# Reading a Helical Binder Against CheD

The target is a probable chemoreceptor glutamine deamidase, CheD, from Burkholderiales; the sequence shown may be one domain of it. CheD enzymes act on the receptors bacteria use for chemotaxis. The binder is a 70-residue miniprotein.

Target sequence: MPSPERPAPPGTASLPGRPHGKAHAHAGQHLFLMPGQWYFGHQPSQIRTLLGSCVAVTLWHPGRRVGGMCHFLLPQRHNAPAPGCVNEYDGRYGNEAVAMLVHELEKLKLRPGEFIAHLYGGADTMPDQAGVKLNVGERNIEMGWQLIDRHGFQLDGVDVGDHIPRTVTLAMDTGQVEVRRGRRH

Starting design: MFDFFSKSLKRLTEEEFEEAFLEYEREYIKYLEASEKGEPPEPSFPTEKQLFELKLFFQKQYYYRFNRSR

The two are predicted to dock like this:
């Protein structure tokens, strides 16, 4: 017999959306990932993002013609959820974003080792001030690399670091990834 | 940057989109790092509401460029 001494909750039935979670895509859509978003599936015709210091990991399964992308801002957070609590994961953090991609592919009964992976971004796009030694781009690259290695993805493409932004496009019909390095003026 | 959103509903060129988006990314990282350290928000940092509104703004800009019905 639940006894509700509940406050008058304005948001109990209206949970906020997942601003940093799985992106929604219609069939054939040109999907653009914002920082902290990720997608896995087959609906869009392409997935694109723009990277400065952030990092994207792309995944593609050529036999099943499914895949996805994440765009993360920091490698990890101090108070991460317990391992396996994927409903609480946040795509702004690399370890959690890739874990959510892995969760999705495992729901299809696929294994990480069946996927082609690419790693992009992590540029230092800001002038350093005195006293700054480690940039966020370098930290994000390291996390992305470790995640690809730990999960056993088939790493096929890498374009990271430097001081220029990158636009990354995964074609969802072929799995081809196009990278355009920006010109900053 | 945030004055940009209060004053403009115009369609951005590709170069304007990229410049504004990369600035948004940098500011978002600064906000997120301060939050991870438990620091109080500075007045110059974007709020959570502003970050969400910027997300919608950029998503609309991209949609108009590449997903318009024609």
């Amino acid at each position: 017999m639940p006894s509700p001494e509940r406050p008058a909750p304005p948001g109990t039935a209206s949970l906020p959306g997942r601003p940093h979670g799985k992106a929604h895509a219609h069939a054939g859509q040109h999907l653009f990932l914002m920082p902290g978003q990720w997608y896995f599936g087959h609906q869009p015709s392409q997935i694109r993002t723009l990277l400065g210091s952030c990092v994207a990991v792309t995944l593609w399964h050529p036999g099943r013609r499914v895949g996805g992308m994440c765009h993360f801002l920091l490698p990890q957070r101090h108070n991460a959820p317990a391992p396996g609590c994927v409903n609480e994961y946040d795509g702004r953090y690399g370890n959690e974003a890739v874990a959510m991609l892995v969760h999705e592919l495992e729901k299809l009964k696929l294994r990480p080792g069946e996927f082609i992976a690419h790693l992009y971004g992590g540029a230092d796009t800001m002038p350093d001030q005195a006293g700054v030694k480690l940039n966020v781009g370098e930290r994000n690259i390291e996390m992305g690399w470790q995640l690809i290695d730990r999960h056993g993805f088939q790493l096929d493409g890498v374009d990271v670091g430097d001081h220029i932004p990158r636009t990354v496009t995964l074609a969802m019909d072929t799995g081809q990834v196009e990278v355009r390095r920006g010109r900053r003026h | 940057m945030f004055d940009f959103f209060s004053k403009s509903l115009k369609r951005l060129t590709e170069e304007e989109f990229e410049e504004a988006f990369l600035e948004y990314e940098r500011e978002y990282i600064k906000y997120l790092e301060a939050s991870e350290k438990g620091e109080p928000p500075e007045p110059s940092f974007p709020t959570e509401k502003q970050l969400f509104e910027l997300k919608l703004f950029f998503q609309k800009q991209y949609y108009y460029r590449f997903n318009r019905s024609r």

All structures and binding effects described here are computed predictions, not laboratory measurements.

## How the starting design sits

In the model, the binder's first helix does most of the work. Phe21 reaches the target's Phe32, Met34, Pro35, Leu50 and His71, while Glu25 hydrogen-bonds to the target backbone at Gly52 and Cys54. Further along, Leu32 meets the target's Leu73, Leu74 and Arg92, and Glu33 forms a salt bridge with its Arg139. The second helix adds Lys55, Phe58 and Gln59 against the target's Met34, and Tyr62 beside its His30 and Phe32. Each round below changes three residues at once and is compared with the current lead, the best design so far.

## The first helix and the loop by His30

What happens when Y28K, E36N and F66L are made together? Tyr28 hydrogen-bonds to the target's His20 and Arg92 and lies against Pro35 and Leu73. Glu36 contacts the target's Arg77, His78 and Tyr93, and Phe66 sits loosely near His30 and Arg48. The trio is computed to be unfavorable, so the starting design remains the current lead. Lys28 keeps Leu73 but loses Arg92, Asn36 loses Tyr93, and Leu66 settles on His30. A likely factor is that lysine places a positive charge near the positive Arg92.

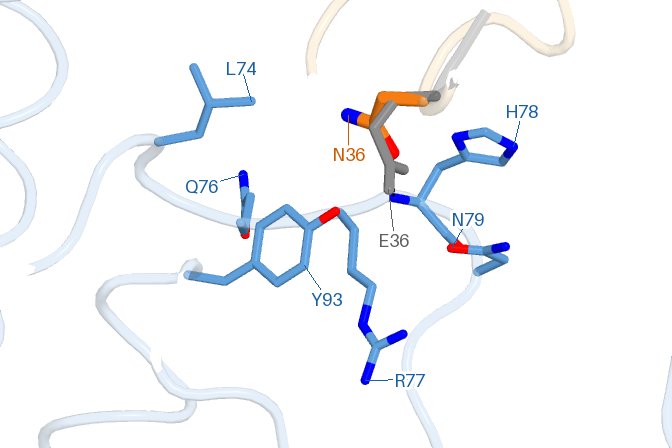
E36N, with the old side chain in gray, the new one in orange and the target's residues, including Arg77, His78 and Tyr93, in blue. Dashes in these pictures mark polar contacts in a single prediction; some don't hold up in repeat predictions, and the text doesn't count them.

Can a large aromatic ring stand in for Glu25? This round tests E25W with E36D and F52L. Glu25 holds the backbone of the target's Gly52 and Cys54, Glu36 works near Arg77, His78 and Tyr93, and Phe52 has no lasting contact. The result is inferior by the score, and the lead stays. Trp25 moves to the target's Met34, Pro35 and Leu73, Asp36 loses Tyr93, Leu52 meets Leu15 and Pro16, and the whole binder shifts. Tryptophan probably cannot replace the hydrogen bonds that glutamate makes here.

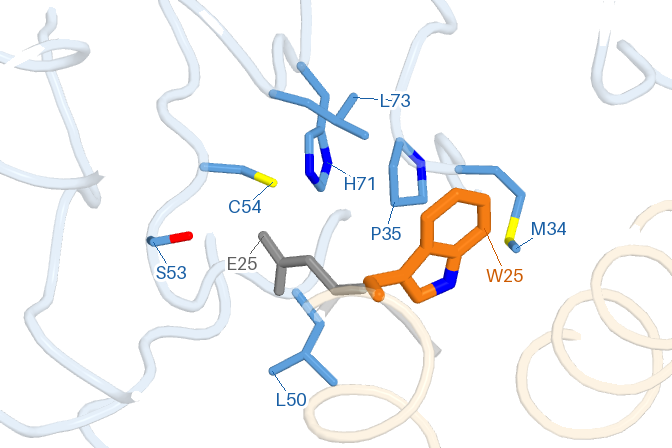
E25W beside the target's Pro35, Ser53, Cys54 and Leu73.

How does the design respond to I29V, F52D and F66D? Ile29 rests on the target's Leu73 and Val136, Phe52 is free of the target, and Phe66 only grazes His30 and Arg48. This combination is computed to be favorable and becomes the current lead. Val29 keeps both contacts, and Asp52 still makes none. Asp66 now hydrogen-bonds to the target's His30, which may help, though the three mutations are not separated.

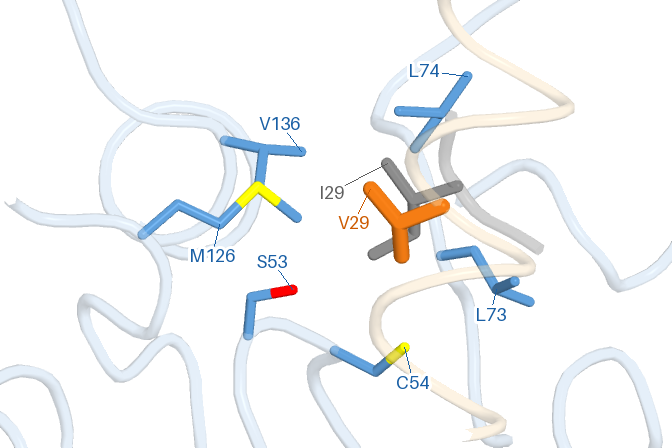
I29V near the target's Leu73, Met126 and Val136.

Is the salt bridge at Glu33 worth more than a greasy contact? E33L comes with K55F and D66Y. Glu33 touches the target's Leu74 and pairs with Arg139, Lys55 lies on Met34, and Asp66 bonds to His30. The score is essentially unchanged, and the lead is kept. Leu33 gains the target's Leu134 and Val136, Phe55 adds Pro19 and Gln37, and Tyr66 makes only light contact with His30. New hydrophobic contact may be offsetting the lost polar bonds.

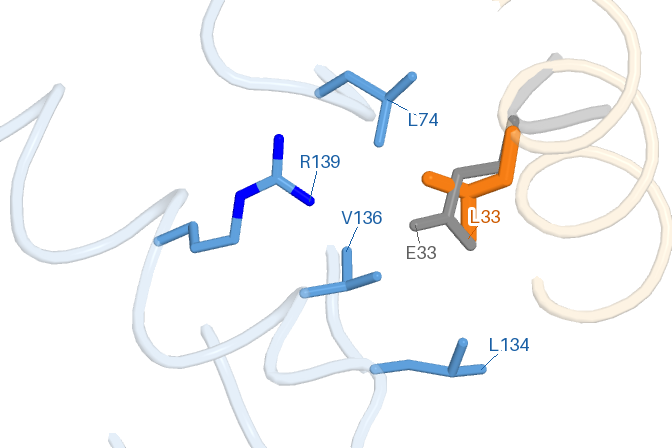
E33L with the target's Leu74, Leu134, Val136 and Arg139.

## The Met34 and Pro35 patch and its neighbors

What do Y24P, L32V and R70Q do? Tyr24 covers the target's Met34 and Pro35, Leu32 contacts Leu73, Leu74 and Arg92, and the backbone of Arg70 hydrogen-bonds to His26. By the score this version is far inferior, and the lead stands. Pro24 and Gln70 make no lasting contact with the target, while Val32 trades Leu73 for Tyr93. Proline is a poor fit within a helix, a likely part of the damage.

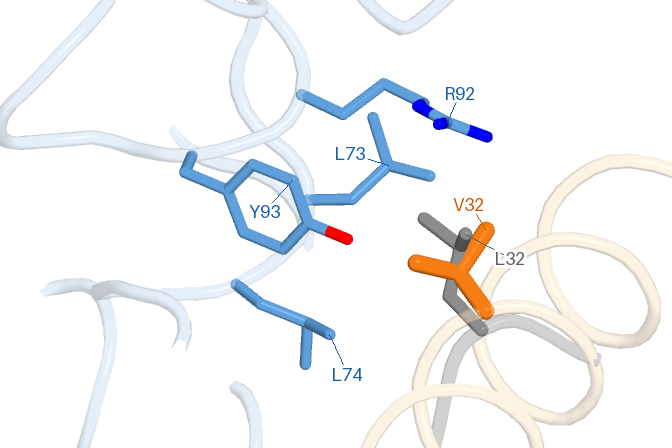
L32V near the target's Leu73, Leu74, Arg92 and Tyr93.

Does this patch accept F21I and Y24H, made alongside R26T? Phe21 spans the target's Phe32, Met34, Pro35, Leu50 and His71, Tyr24 shares Met34 and Pro35, and Arg26 lies on Thr125. The set is computed to be strongly unfavorable and is not carried forward. Ile21 loses Pro35 and His71, His24 has only faint contact, and Thr26 moves to Met126. The smaller isoleucine probably covers less of the patch.

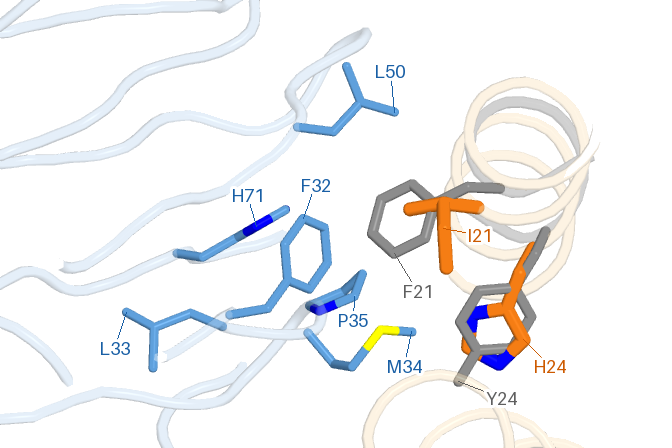
F21I and Y24H facing the target's Phe32, Met34, Pro35 and Leu50.

If isoleucine is smaller than phenylalanine, what of something larger? F21W is joined by F17Y and E33R. Phe17 sits on the target's Phe32, Phe21 has the broad contacts just described, and Glu33 pairs with Arg139. The trio is much inferior by the score, leaving the lead in place. Trp21 gains a hydrogen bond to the backbone of the target's Leu50 but loses His71, and Tyr17 swaps Phe32 for Leu50. Arg33 now puts like charge near Arg139, a plausible cost.

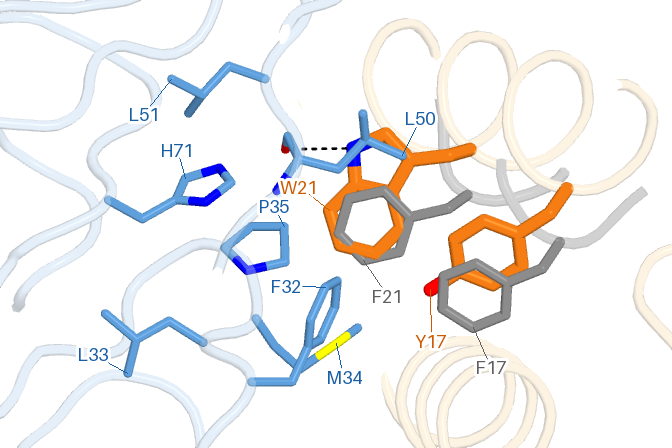
F21W and F17Y by the target's Phe32, Met34, Pro35 and Leu50.

Can aspartate keep the acid at position 25? E25D is made with Y62H and S69L. In the current lead, Glu25 bonds to the target's Gly52 and Ser53 backbone and to His71. Tyr62 covers Phe32 and hydrogen-bonds to Arg48, while Ser69 lies on His30 and its backbone bonds to Gln29. The change is computed to be highly unfavorable, and the lead holds. Asp25 has only fleeting contacts, His62 loses Arg48, and Leu69 loses both partners. Aspartate's shorter side chain probably falls short.

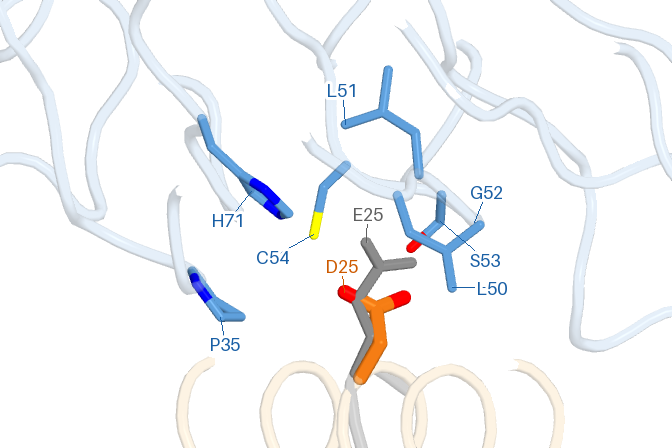
E25D near the target's Gly52, Ser53, Cys54 and His71.

How much do the side chains at 22, 24 and 62 matter? L22A, Y24M and Y62A test them together. Leu22 meets the target's Leu50 and Pro165, Tyr24 meets Met34 and Pro35, and Tyr62 meets Phe32 and Arg48. The outcome is far inferior by the score, so the lead is retained. Ala22 has no lasting partner, Met24 has a weak touch on Met34, and Ala62 keeps only Phe32. Alanine's small size is a likely reason for the lost contact.

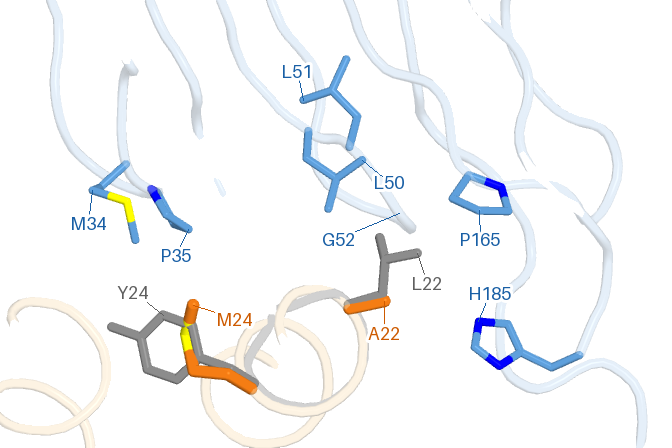
L22A and Y24M beside the target's Met34, Pro35, Leu50 and Pro165.

## The tail and the Leu73 to Arg92 edge

What if the arginines of the tail become glutamines? R68Q and R70Q accompany V29I. Arg68 hydrogen-bonds to the target's His30, Ser45 and the Gly28 backbone. Arg70 bonds to His26 through its own backbone, and Val29 touches Leu73 and Val136. The round is computed to be unfavorable, and the lead is unchanged. Ile29 adds Met126, but Gln68 makes no lasting contact and Gln70 only a slight one with His30. Losing Arg68's hydrogen bonds may explain much of this.

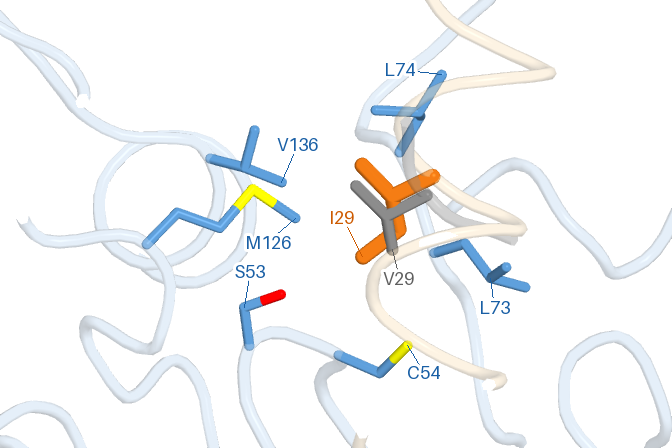
V29I, made from the current lead, near the target's Leu73, Met126 and Val136.

Can the helix carry L22W, R26F and L32K? Leu22 touches the target's Leu50 and Pro165, Arg26 touches Thr125, and Leu32 touches Leu73, Leu74 and Arg92. The answer is inferior by the score, and the lead remains. Trp22 keeps both partners, and Phe26 reaches Met126, Gln129 and Leu134. Lys32 keeps only Leu74 and brings like charge near the target's Arg92, a probable penalty.

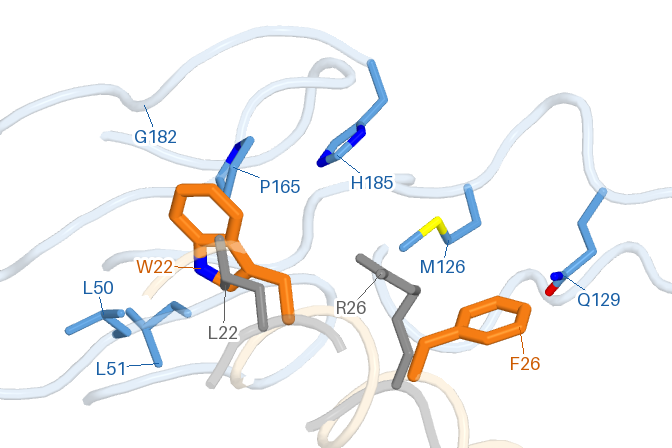
L22W and R26F with the target's Leu50, Met126, Gln129 and Pro165.

How does F21W fare in other company, with L32A and Q59M? Phe21 and Leu32 hold their usual contacts, and Gln59 lies on the target's Met34. This trio is computed to be strongly unfavorable, and the lead stays. Trp21 again bonds to the Leu50 backbone and loses His71, Met59 keeps Met34, and the binder shifts. Ala32 is probably too small to fill leucine's place against the target's Leu73 and Leu74.

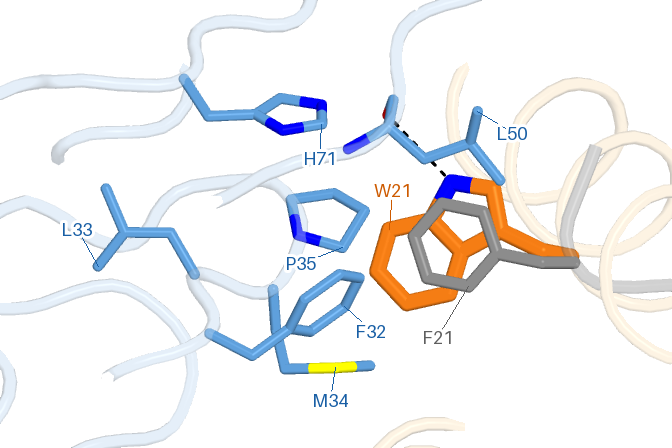
F21W, made with L32A and Q59M, near the target's Phe32, Met34, Pro35 and His71.

What does removing the charge at position 25 do? E25Q is made with P41L and F45Q. Glu25 bonds to the target's Gly52 and Ser53 backbone and to His71, while Pro41 and Phe45 are clear of the target. This version is superior by the score and becomes the current lead. Gln25 hydrogen-bonds to the backbone of the target's Leu50, Gly52 and Cys54, giving up His71. A neutral side chain that still hydrogen-bonds seems to suit this spot, but the other two mutations may contribute in ways the contacts don't show.

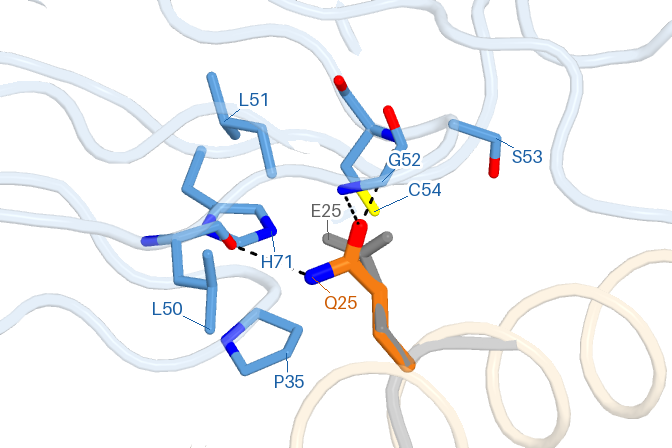
E25Q near the target's Leu50, Gly52, Ser53 and Cys54.

Is Tyr28 replaceable by something small and polar? Y28T arrives with E14P and S35R. Tyr28 contacts the target's Pro35 and Leu73 and hydrogen-bonds to Arg92, Glu14 forms a salt bridge with Arg180, and Ser35 is unengaged. The set is computed to be unfavorable, and the lead is kept. Thr28 retains only Leu73, Pro14 loses Arg180, and Arg35 bonds to Tyr93 while sitting near the like-charged Arg92. Threonine is probably too small to span tyrosine's contacts.

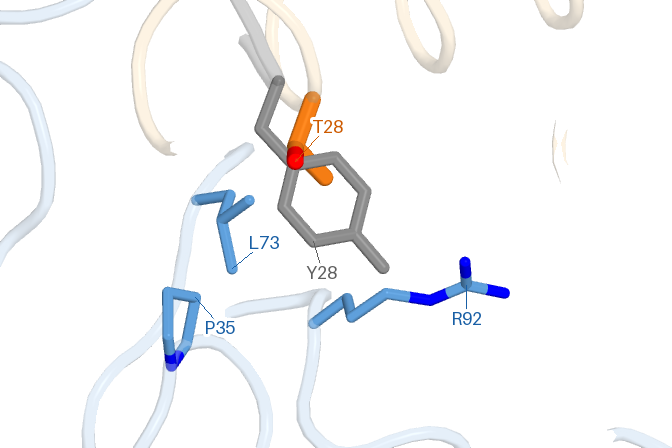
Y28T with the target's Pro35, Leu73 and Arg92.

## The Arg139 and Thr125 side

Would more hydrophobic surface help here? V29I and E33I are tested with E42A. Val29 rests on the target's Leu73 and Val136, Glu33 on Leu74 and Arg139, and Glu42 on nothing. The score barely moves, and the lead is retained. Ile29 adds Met126, and Ile33 adds Leu134 but gives up the salt bridge, so gains and losses may roughly cancel.

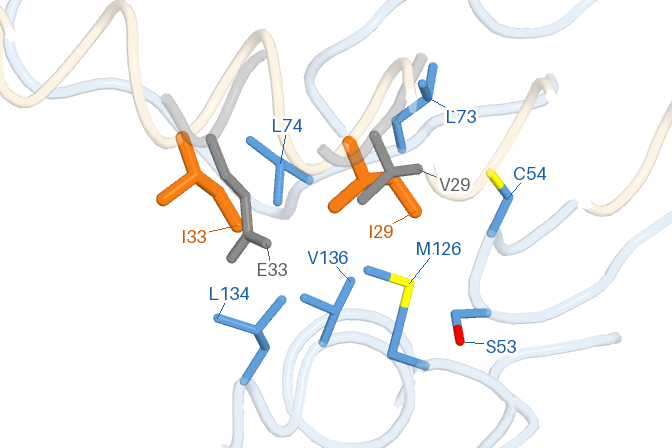
V29I and E33I by the target's Leu73, Met126, Leu134 and Val136.

What follows from reversing the charge at position 26? R26E is combined with E18N and S35R. Arg26 lies on the target's Thr125, Glu18 touches Leu50 and pairs with Arg180, and Ser35 is free. The result is neutral by the score, and the lead does not change. Glu26 gains hydrogen bonds to the target's Ser53 and Thr125, Asn18 loses the salt bridge, and Arg35 again sits near Arg92. The new polar bonds may balance the lost one.

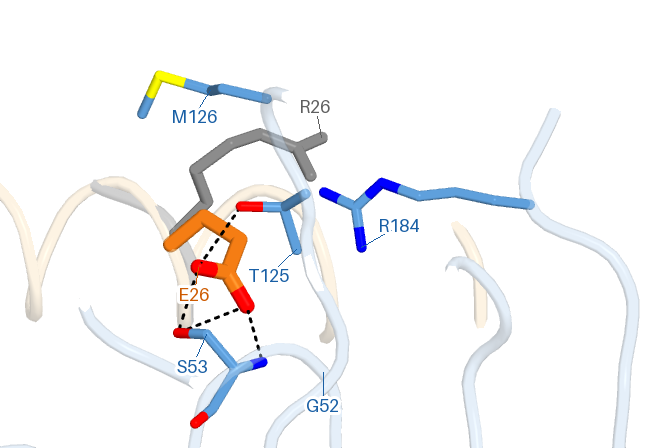
R26E near the target's Gly52, Ser53, Thr125 and Met126.

## The finished design

The overall best is the lead from the E25Q round. It carries I29V, F52D, F66D, E25Q, P41L and F45Q, and it is far superior to the starting design by the score. Whether it binds in reality is unknown.

Final design: MFDFFSKSLKRLTEEEFEEAFLEYQREYVKYLEASEKGEPLEPSQPTEKQLDELKLFFQKQYYYRDNRSR

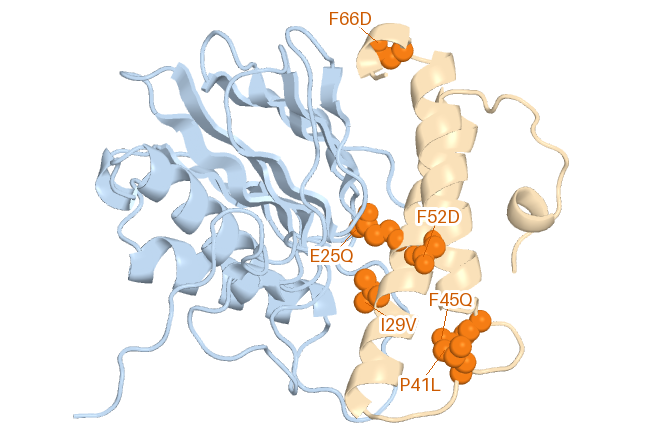
The whole final complex, with the target in pale blue, the binder in pale orange and the side chains that differ from the start as orange spheres.

## What this target wants from a binder

The predictions favor a first helix with a hydrophobic, largely aromatic face. Phe21 and Tyr24 cover the target's Met34 and Pro35, and every replacement tried at either position falls in a much weaker combination. Leu22 and Leu32 also look worth keeping: no set that changes them improves the score, and a positive charge at 32 would face Arg92. Tyr28 seems to need both its ring and its polar end, since the lysine and threonine sets both lose.

Position 25 calls for a side chain long enough to hydrogen-bond to the target's backbone around Gly52 to Cys54. Glutamine is in the best design, while the tryptophan and aspartate sets do worse. Position 29 accepts valine or isoleucine. At 33, glutamate, leucine and isoleucine all look workable, but arginine near the target's Arg139 is best avoided.

In the tail, Asp66 and Arg68 offer polar contacts to the target's His30, and Arg68 appears worth preserving. Because mutations always arrive in threes, these are leanings rather than proofs, and single changes would be the natural way to test them.